The target was V-type ATP synthase subunit A from Bacteroidales, possibly represented by a single domain.

Target sequence: MRRERRFNKMPVPHLNIRIVQRGKEASEQIDILGDDGVPVEYHDRFWKSELIDFVILQQDAFDAVDANTPLDRQRYMYNLVLDICDRKFGFDDFQSCVEFYKSLINLFKQLNYSEWESDKFAEYRARIDEMVAAKESNK

Starting minibinder sequence: MSDKEKLQILLAKIRATDDVRLQQFYFDQAMEIMRNSPSVLRSDDVLDSFILGQQAVKRGKARARAAQ

This is the structural model for those sequences.
Amino acid sequence: MRRERRFNKMPVPHLNIRIVQRGKEASEQIDILGDDGVPVEYHDRFWKSELIDFVILQQDAFDAVDANTPLDRQRYMYNLVLDICDRKFGFDDFQSCVEFYKSLINLFKQLNYSEWESDKFAEYRARIDEMVAAKESNK
Amino acid sequence: MSDKEKLQILLAKIRATDDVRLQQFYFDQAMEIMRNSPSVLRSDDVLDSFILGQQAVKRGKARARAAQ
């Protein structure tokens, strides 16, 4: 167990419940035990960190679109990703988790390429809501 | 220095230069802070600064490619 004994009044950053930090911890357990060797919640943490990396942090996937996107639209997109990452999902198994996040990432791609306030934007936005609601566990 | 303060300094350095390679160098560090503490983006002014810095780097890279 890594360094959990050093709690001060401030949360330790490497033990913070921040999504990316938890994703790194989950990735390490998956590497050690394999996909089937860890609880589905570790796969969920890993994929949430992948979602943030893909939508928010990566430079190349959205270069032409993101460079010229209005600030309020991009703020909307990033807050949407962060809000989804704060939700709790109930997955039956590893494969349903992977399928969910891969589909979600694809919808974010389509949403980002759609014109603001277009019918396509509204369609992809609604599909994201449907997917999230279908997998969100208890409130 | 807090992660939010470090991030703001890096983003200000991106705005202070026209050198796209230096902009990318600072933004790579900004991305690492964000990976470790994504909650810093929950502040609207930090989020706006991050988006603007990101866009400045992307535009600088596009200009560099066009000049080749």
């Amino acid at each position: 167990m890594r360094r959990e004994r050093r709690f001060n009044k401030m949360p330790v950053p490497h033990l913070n419940i921040r999504i990316v930090q938890r994703g790194k911890e989950a990735s390490e357990q998956i590497d050690i035990l394999g996909d089937d060797g860890v609880p589905v919640e570790y796969h969920d943490r890993f994929w949430k960190s992948e979602l943030i990396d893909f939508v928010i942090l990566q430079q190349d996937a959205f270069d032409a679109v993101d460079a010229n996107t209005p600030l309020d639209r991009q703020r909307y997109m990033y807050n949407l990703v962060l809000d989804i990452c704060d939700r709790k999902f109930g997955f039956d198994d590893f494969q349903s988790c992977v399928e969910f996040y891969k589909s979600l990432i694809n919808l974010f791609k389509q949403l980002n390429y759609s014109e603001w306030e277009s019918d396509k934007f509204a369609e992809y936005r609604a599909r994201i809501d449907e997917m999230v609601a279908a997998k969100e566990s208890n409130k | 220095m807090s992660d939010k303060e470090k991030l703001q300094i890096l983003l200000a350095k991106i705005r202070a230069t026209d050198d796209v390679r230096l902009q990318q160098f600072y933004f790579d560090q900004a991305m690492e802070i964000m990976r470790n503490s994504p909650s810093v983006l929950r502040s609207d002014d930090v989020l706006d600064s991050f988006i603007l810095g990101q866009q400045a780097v992307k535009r600088g890279k596009a200009r560099a490619r066009a000049a080749q």

All structures and effects on binding were predicted computationally, and none was measured experimentally.

## Variant 1

The binder edits were aspartate 44 to asparagine and leucine 47 to alanine. Asp44 had grazed target Arg75, while Leu47 lay against Arg75 and Tyr78. Predicted binding was essentially unchanged, and the starting design remained the incumbent. Both new residues contacted Arg75. Ala47 no longer reached Tyr78, but binder Leu41 now did, perhaps compensating.

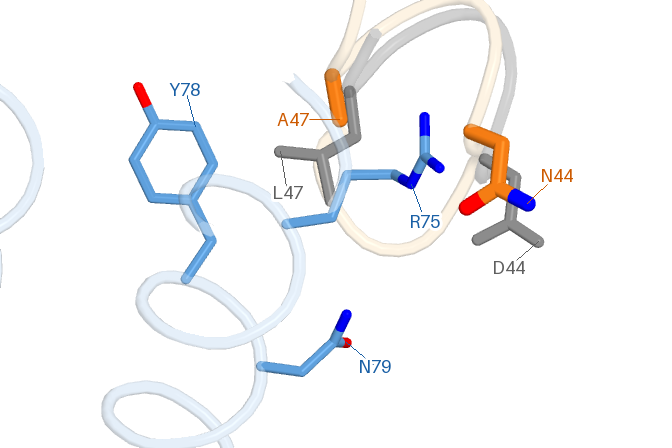
Leucine 47 to alanine and aspartate 44 to asparagine near target Arg75 and Tyr78, with old side chains gray, new ones orange and target residues blue. Throughout, dashed lines are the polar contacts of just the one model drawn; some don't hold up in repeat predictions, and the text doesn't count them.

## Variant 2

Binder methionine 31 was changed to arginine and lysine 58 to alanine. Met31 had touched target Leu57 and Gln59, and Lys58 had formed salt bridges with Asp63 and Asp66. The pair was predicted to leave binding much as it was and was not kept. In a shifted pose, Arg31 hydrogen-bonded to Gln59 and the Leu57 backbone, and binder Lys61 paired with Asp63, possibly offsetting the lost bridges.

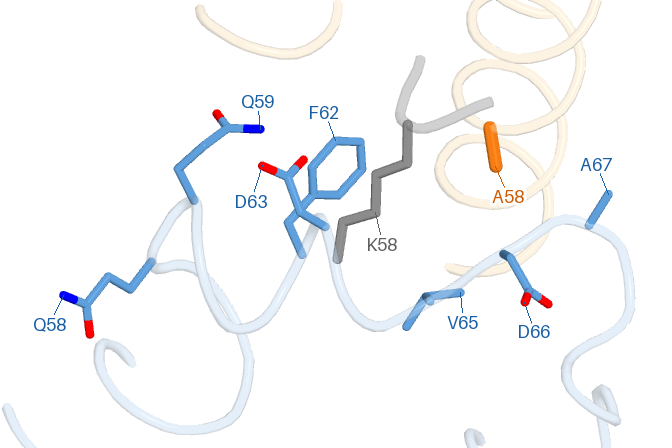
Lysine 58 to alanine near target Asp63, Asp66 and Ala67.

## Variant 3

This variant combined binder serine 39 to tyrosine, leucine 41 to isoleucine and glutamine 54 to phenylalanine. Ser39 had no stable contact, Leu41 rested on target Ile56, and Gln54 hydrogen-bonded to Tyr78 and the Ile56 backbone. The edits were predicted to impair binding severely, and no reliable complex emerged. Phenylalanine cannot form those hydrogen bonds, a plausible but unisolated cause.

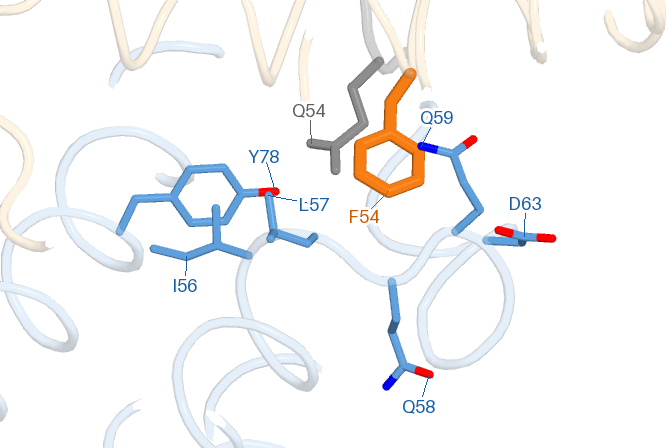
Glutamine 54 to phenylalanine, overlaid on the incumbent's pose, near target Ile56 and Tyr78.

## Variant 4

The binder received aspartate 48 to asparagine, glutamine 54 to leucine and lysine 58 to glutamate. Asp48 had paired with target Arg75, Gln54 had bonded to Ile56 and Tyr78, and Lys58 had paired with Asp63 and Asp66. Predicted binding was greatly impaired, with no dependable placement of the binder. Besides removing polar contacts, the edits probably set a negative charge against two target aspartates.

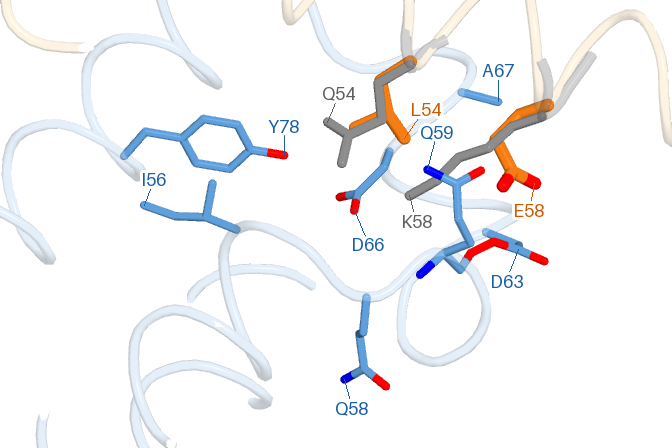
Lysine 58 to glutamate and glutamine 54 to leucine, overlaid on the incumbent's pose, near target Asp63, Asp66 and Tyr78.

## Variant 5

Binder phenylalanine 27 was changed to tyrosine and serine 37 to asparagine. Neither original residue contacted the target consistently. This variant was predicted to improve binding and became the incumbent, carrying both edits forward. Tyr27 lay against target Gln59 and hydrogen-bonded to the Leu57 backbone, while Asn37 stayed off the interface. The added hydroxyl was the likelier contributor, although it was not tested alone.

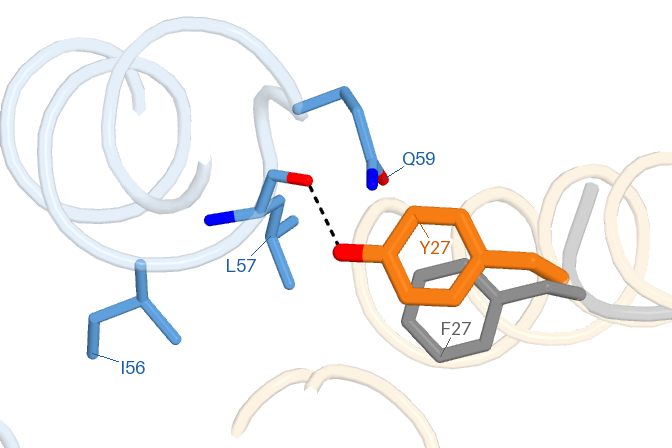
Phenylalanine 27 to tyrosine near target Leu57 and Gln59.

## Variant 6

The binder edits were arginine 35 to glutamine and leucine 41 to tyrosine. Arg35 had touched target His14 and formed a salt bridge with Asp53, while Leu41 only brushed Ile56, Leu57 and Leu82. A large impairment of binding was predicted, and the binder's position became uncertain. Either the lost charge pair or crowding by the tyrosine ring could have been responsible.

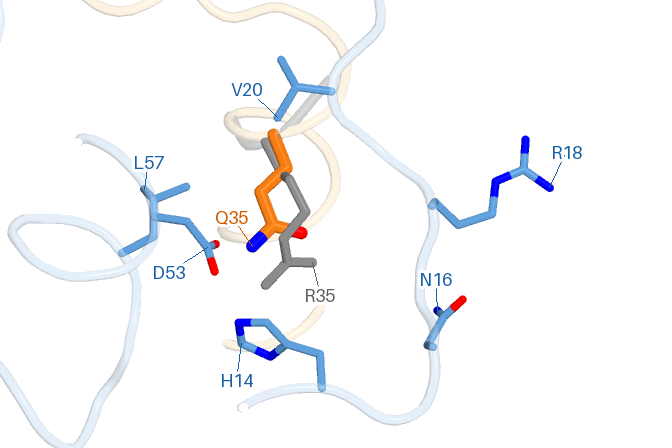
Arginine 35 to glutamine, overlaid on the incumbent's pose, near target His14 and Asp53.

## Variant 7

Binder glutamine 23 was changed to histidine and lysine 61 to arginine. Gln23 had no lasting contact, and Lys61 grazed target Gln59 and Asp63. The edits were predicted to be neutral for binding, so the incumbent stood. Although the pose moved, His23 remained unengaged and Arg61 only skimmed target Phe62, consistent with peripheral roles.

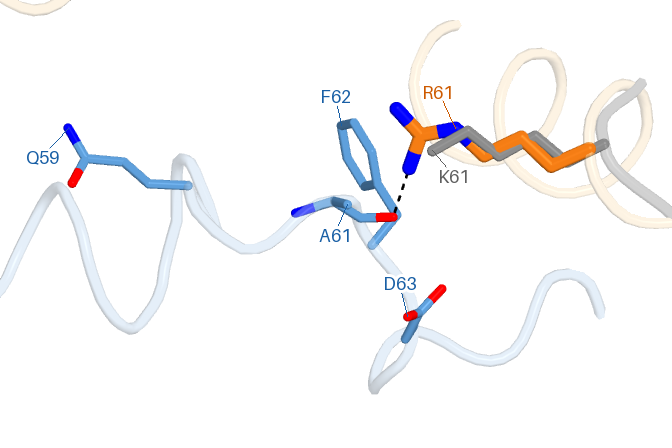
Lysine 61 to arginine near target Gln59, Phe62 and Asp63.

## Variant 8

This variant combined binder leucine 41 to isoleucine, isoleucine 51 to methionine and glutamine 54 to leucine. Leu41 had marginal contacts, Ile51 nestled among target Leu71, Gln74, Arg75 and Tyr78, and Gln54 bonded to Ile56 and Tyr78. The combination was predicted to impair binding sharply and gave no credible complex. Loss of the Gln54 amide was again a suspect, though flexible methionine may also have fitted poorly.

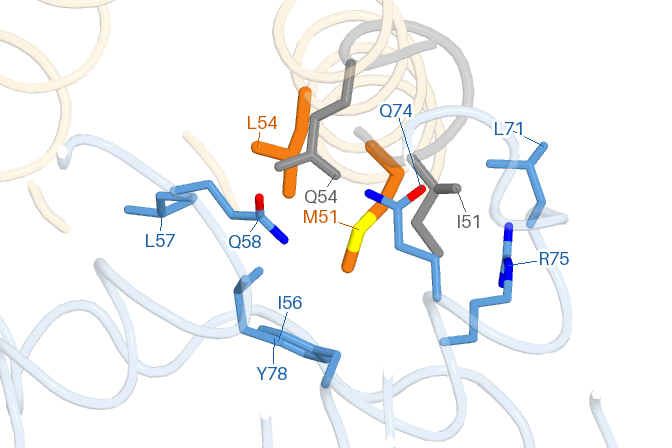
Isoleucine 51 to methionine and glutamine 54 to leucine near target Ile56, Leu71 and Tyr78.

## Variant 9

The binder received methionine 31 to lysine, serine 43 to asparagine and glycine 53 to alanine. Only Met31 had a persistent contact, with target Leu57. Binding was predicted to improve, and all three edits entered the new incumbent. Lys31 still lay against Leu57 and the others remained unengaged, so contacts did not explain the gain. Alanine may have stabilized the binder's fourth helix, since it favors helices more than glycine does.

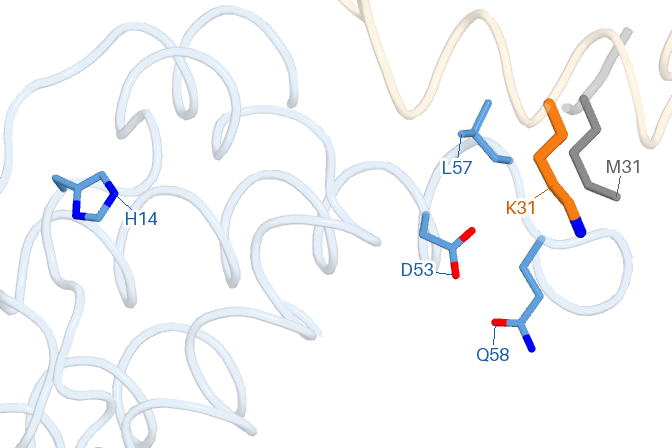
Methionine 31 to lysine near target Asp53 and Leu57.

## Variant 10

The binder edits were leucine 41 to lysine, glutamine 54 to isoleucine and lysine 58 to tyrosine. Leu41 had brushed target Ile56 and Leu82, Gln54 bonded to Ile56 and Tyr78, and Lys58 bonded to the backbone of Phe62, Asp63 and Val65. Together they were predicted to impair binding heavily, leaving the complex unresolved. Disrupting two hydrogen-bonding sites at once was a likely cause.

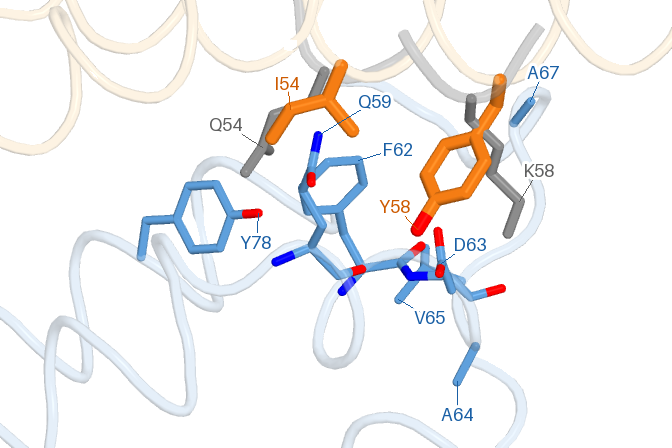
Lysine 58 to tyrosine and glutamine 54 to isoleucine, overlaid on the incumbent's pose, near target Phe62, Asp63 and Tyr78.

## Variant 11

Binder phenylalanine 50 was changed to tyrosine and lysine 61 to histidine. Phe50 had sat against target Ile56, Leu57 and Tyr78, and Lys61 had paired with Asp63. No appreciable change in binding was predicted, and neither edit was retained. Tyr50 kept Ile56 and Tyr78 and added a hydrogen bond to the Ile56 backbone, while His61 lost the salt bridge. The site apparently accepted either aromatic ring.

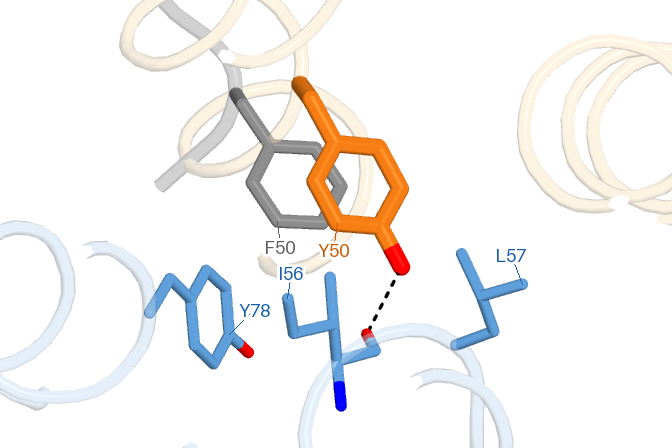
Phenylalanine 50 to tyrosine near target Ile56, Leu57 and Tyr78.

## Variant 12

The binder received phenylalanine 50 to methionine and arginine 59 to leucine. Phe50 had spanned target Ile56, Leu57 and Tyr78, while Arg59 hydrogen-bonded to Asn68 and the Ala67 backbone. The variant was predicted to impair binding. Met50 reached only Tyr78 and Leu59 made no stable contact, so both reduced hydrophobic coverage and lost hydrogen bonds may have contributed.

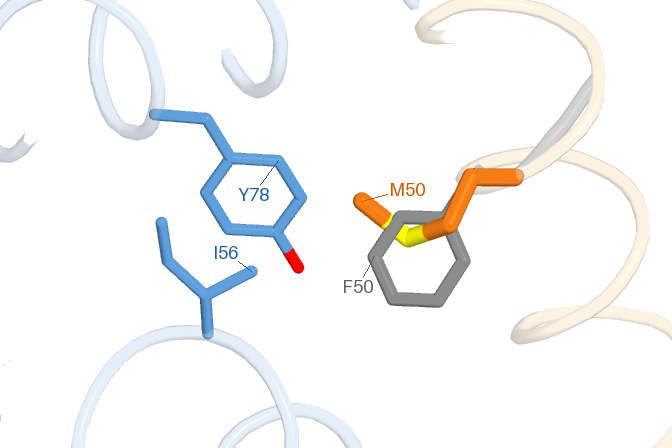
Phenylalanine 50 to methionine near target Ile56 and Tyr78, with the incumbent overlaid on the new pose.

## Variant 13

Binder glutamine 24 was changed to histidine and phenylalanine 50 to asparagine. Gln24 had hydrogen-bonded to target Gln59, and Phe50 covered Ile56, Leu57 and Tyr78. Predicted binding was strongly impaired. His24 disengaged, Asn50 scarcely reached Ile56 and Tyr78, and binder Tyr27 lost its bond to Leu57. A small polar side chain probably could not replace a ring on this hydrophobic patch.

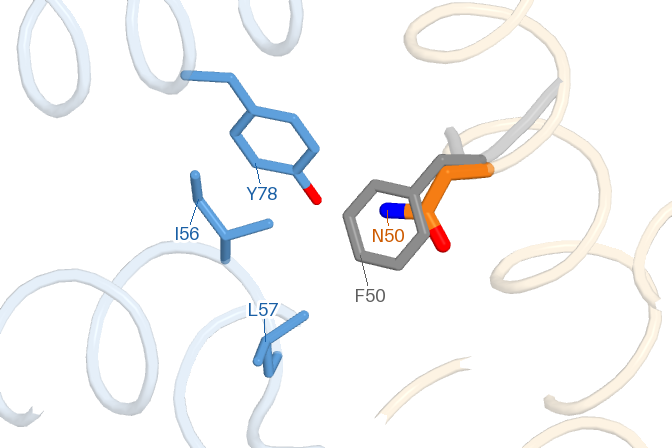
Phenylalanine 50 to asparagine near target Ile56, Leu57 and Tyr78.

## Variant 14

This variant combined binder lysine 31 to tyrosine, asparagine 36 to methionine and leucine 41 to valine. Lys31 had touched target Leu57, Asn36 was unengaged, and Leu41 grazed Ile56 and Leu82. These edits were predicted to impair binding. The pose shifted and Tyr31 hydrogen-bonded to target Asp53, while Met36 and Val41 made only glancing contacts. Binder Arg35 lost its bridge to Asp53 and Phe50 left Ile56, which probably outweighed the new bond.

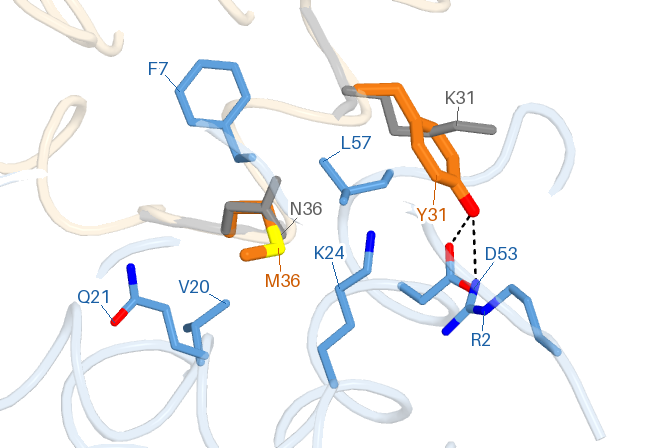
Lysine 31 to tyrosine and asparagine 36 to methionine near target Val20, Asp53 and Leu57, with the incumbent overlaid on the new pose.

## Variant 15

The binder edits were tyrosine 27 to phenylalanine and arginine 42 to tryptophan. Tyr27 had bonded to the target Leu57 backbone, and Arg42 had engaged Leu82 and formed salt bridges with Asp83 and Asp86. Binding was predicted to stay about level, and the incumbent was kept. In an altered pose, Phe27 touched target Asp60, while Trp42 lay against residues including Ile17, Ile52, Leu82 and Cys85 and hydrogen-bonded to Asp86. This broad packing may have balanced the lost polar contacts.

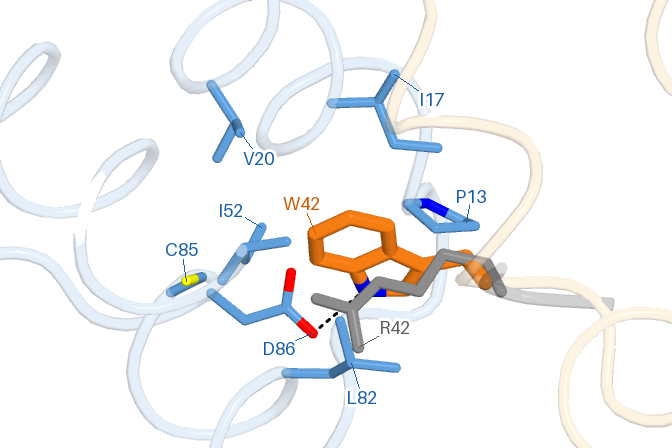
Arginine 42 to tryptophan near target Ile52, Leu82 and Asp86, with the incumbent overlaid on the new pose.

## Variant 16

The binder received tyrosine 27 to phenylalanine, lysine 31 to arginine and arginine 35 to tyrosine. All three original residues had contacted target Leu57, and Arg35 also paired with Asp53. The prediction was a major impairment of binding. The binder shifted, Phe27 disengaged, Arg31 grazed Leu57, and Tyr35 touched Leu57 without pairing with Asp53. Since Phe27 and Arg31 had each appeared in neutral variants, the lost salt bridge was the leading suspect.

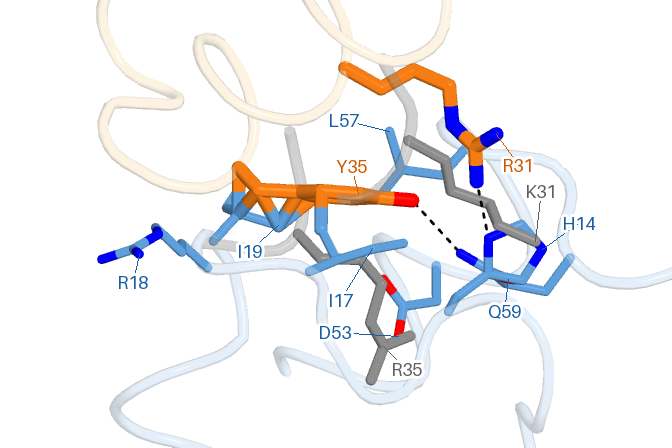
Arginine 35 to tyrosine and lysine 31 to arginine near target Asp53 and Leu57.

## Variant 17

The binder edits were arginine 42 to glutamate, aspartate 48 to asparagine and glutamine 55 to serine. Arg42 had paired with target Asp83 and Asp86, Asp48 with Arg75, and Gln55 had bonded to the Thr69 backbone. They were predicted to impair binding markedly, and no trustworthy pose was found. Glutamate would probably be repelled by the two aspartates, compounding the other losses.

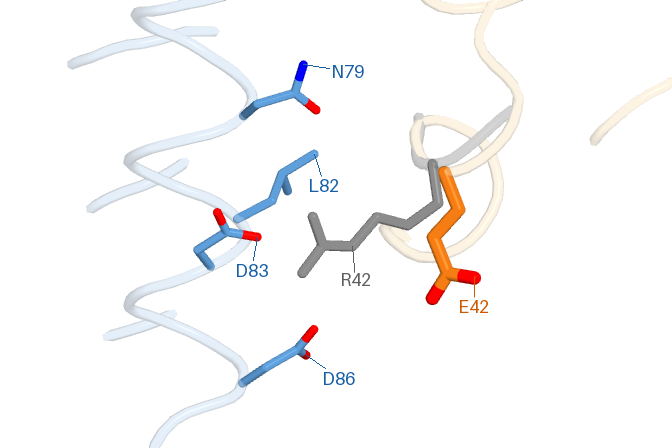
Arginine 42 to glutamate, overlaid on the incumbent's pose, near target Asp83 and Asp86.

## Variant 18

This variant combined binder proline 38 to phenylalanine, leucine 47 to tyrosine and glutamine 54 to methionine. Pro38 had touched target Ile52, Leu47 lay on Arg75 and Tyr78, and Gln54 bonded to Ile56 and Tyr78. Severely impaired binding was predicted. In a displaced pose, Phe38 reached target Ile52, Ile56, Tyr78 and Leu82, and Tyr47 bonded to the Gln74 backbone. However, Met54 only touched Gln59, and binder Arg42 lost Leu82 and Asp83. The added bulk apparently could not replace those polar anchors.

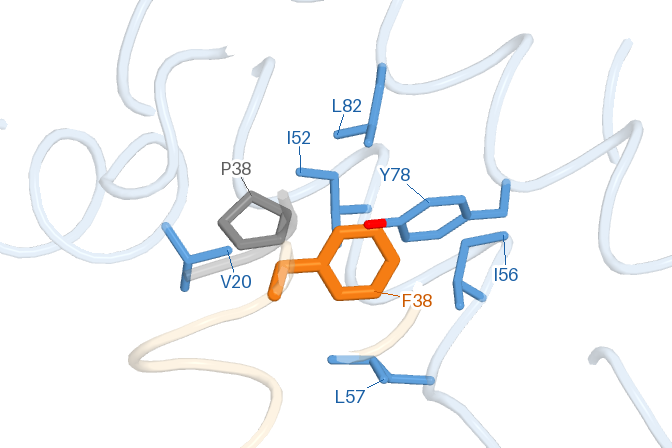
Proline 38 to phenylalanine near target Ile52, Ile56, Tyr78 and Leu82.

## Variant 19

The binder received tyrosine 27 to leucine, aspartate 48 to asparagine and isoleucine 51 to threonine. Tyr27 had engaged target Leu57 and Phe62, Asp48 paired with Arg75, and Ile51 contacted Leu71, Gln74, Arg75 and Tyr78. The set was predicted to impair binding. With the pose shifted, Leu27 only brushed target Asp60, Asn48 made a hydrogen bond in place of the salt bridge, and Thr51 kept just Gln74 and Tyr78. Several weakened contacts probably added up.

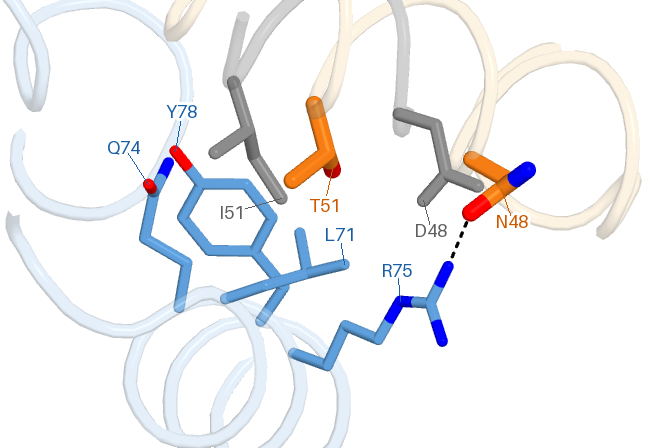
Isoleucine 51 to threonine and aspartate 48 to asparagine near target Leu71, Arg75 and Tyr78.

## Final design

Variant 9 was the best overall, with a confidently modelled interface and predicted binding greatly improved over the start. It carried binder Tyr27, Lys31, Asn37, Asn43 and Ala53.

Final sequence: MSDKEKLQILLAKIRATDDVRLQQFYYDQAKEIMRNNPSVLRNDDVLDSFILAQQAVKRGKARARAAQ

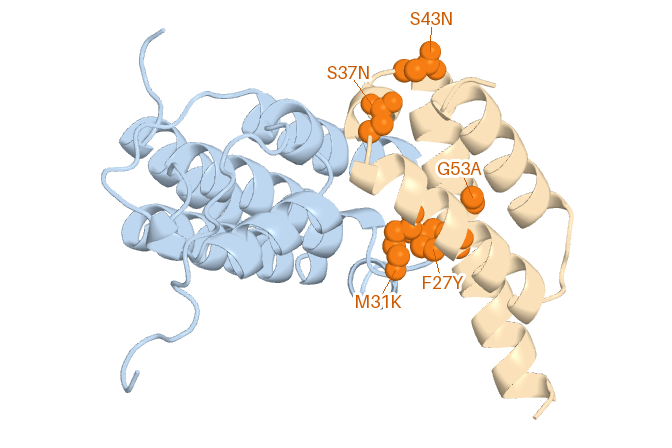
The final complex, with the target pale blue, the binder pale orange and side chains differing from the start as orange spheres.

## What the predictions favored

The predictions favored a hydrophobic center on the binder's fourth helix, with an aromatic ring at position 50 over target Ile56, Leu57 and Tyr78, and isoleucine at 51 beside target Leu71. Next to it they favored binder Gln54, bonded to Tyr78 and the Ile56 backbone. Every variant with a nonpolar residue at 54 fared far worse, although edits were always combined and individual roles remained inferences.

Around this center, the preferred pairings were binder Arg35 with target Asp53, binder Asp48 with target Arg75, and binder Arg42 with target Asp83 and Asp86, though a variant with tryptophan at 42 held level. Hydrogen-bond donors at binder positions 27, 58 and 59 suited the target's exposed backbone, while positions 23 and 61 appeared permissive.

The predictions disfavored acidic residues at binder positions 42 and 58, nonaromatic residues at 50, and loss of Arg35 or Gln54. Replacing binder Leu41 also accompanied poorer results every time, despite its sparse contacts.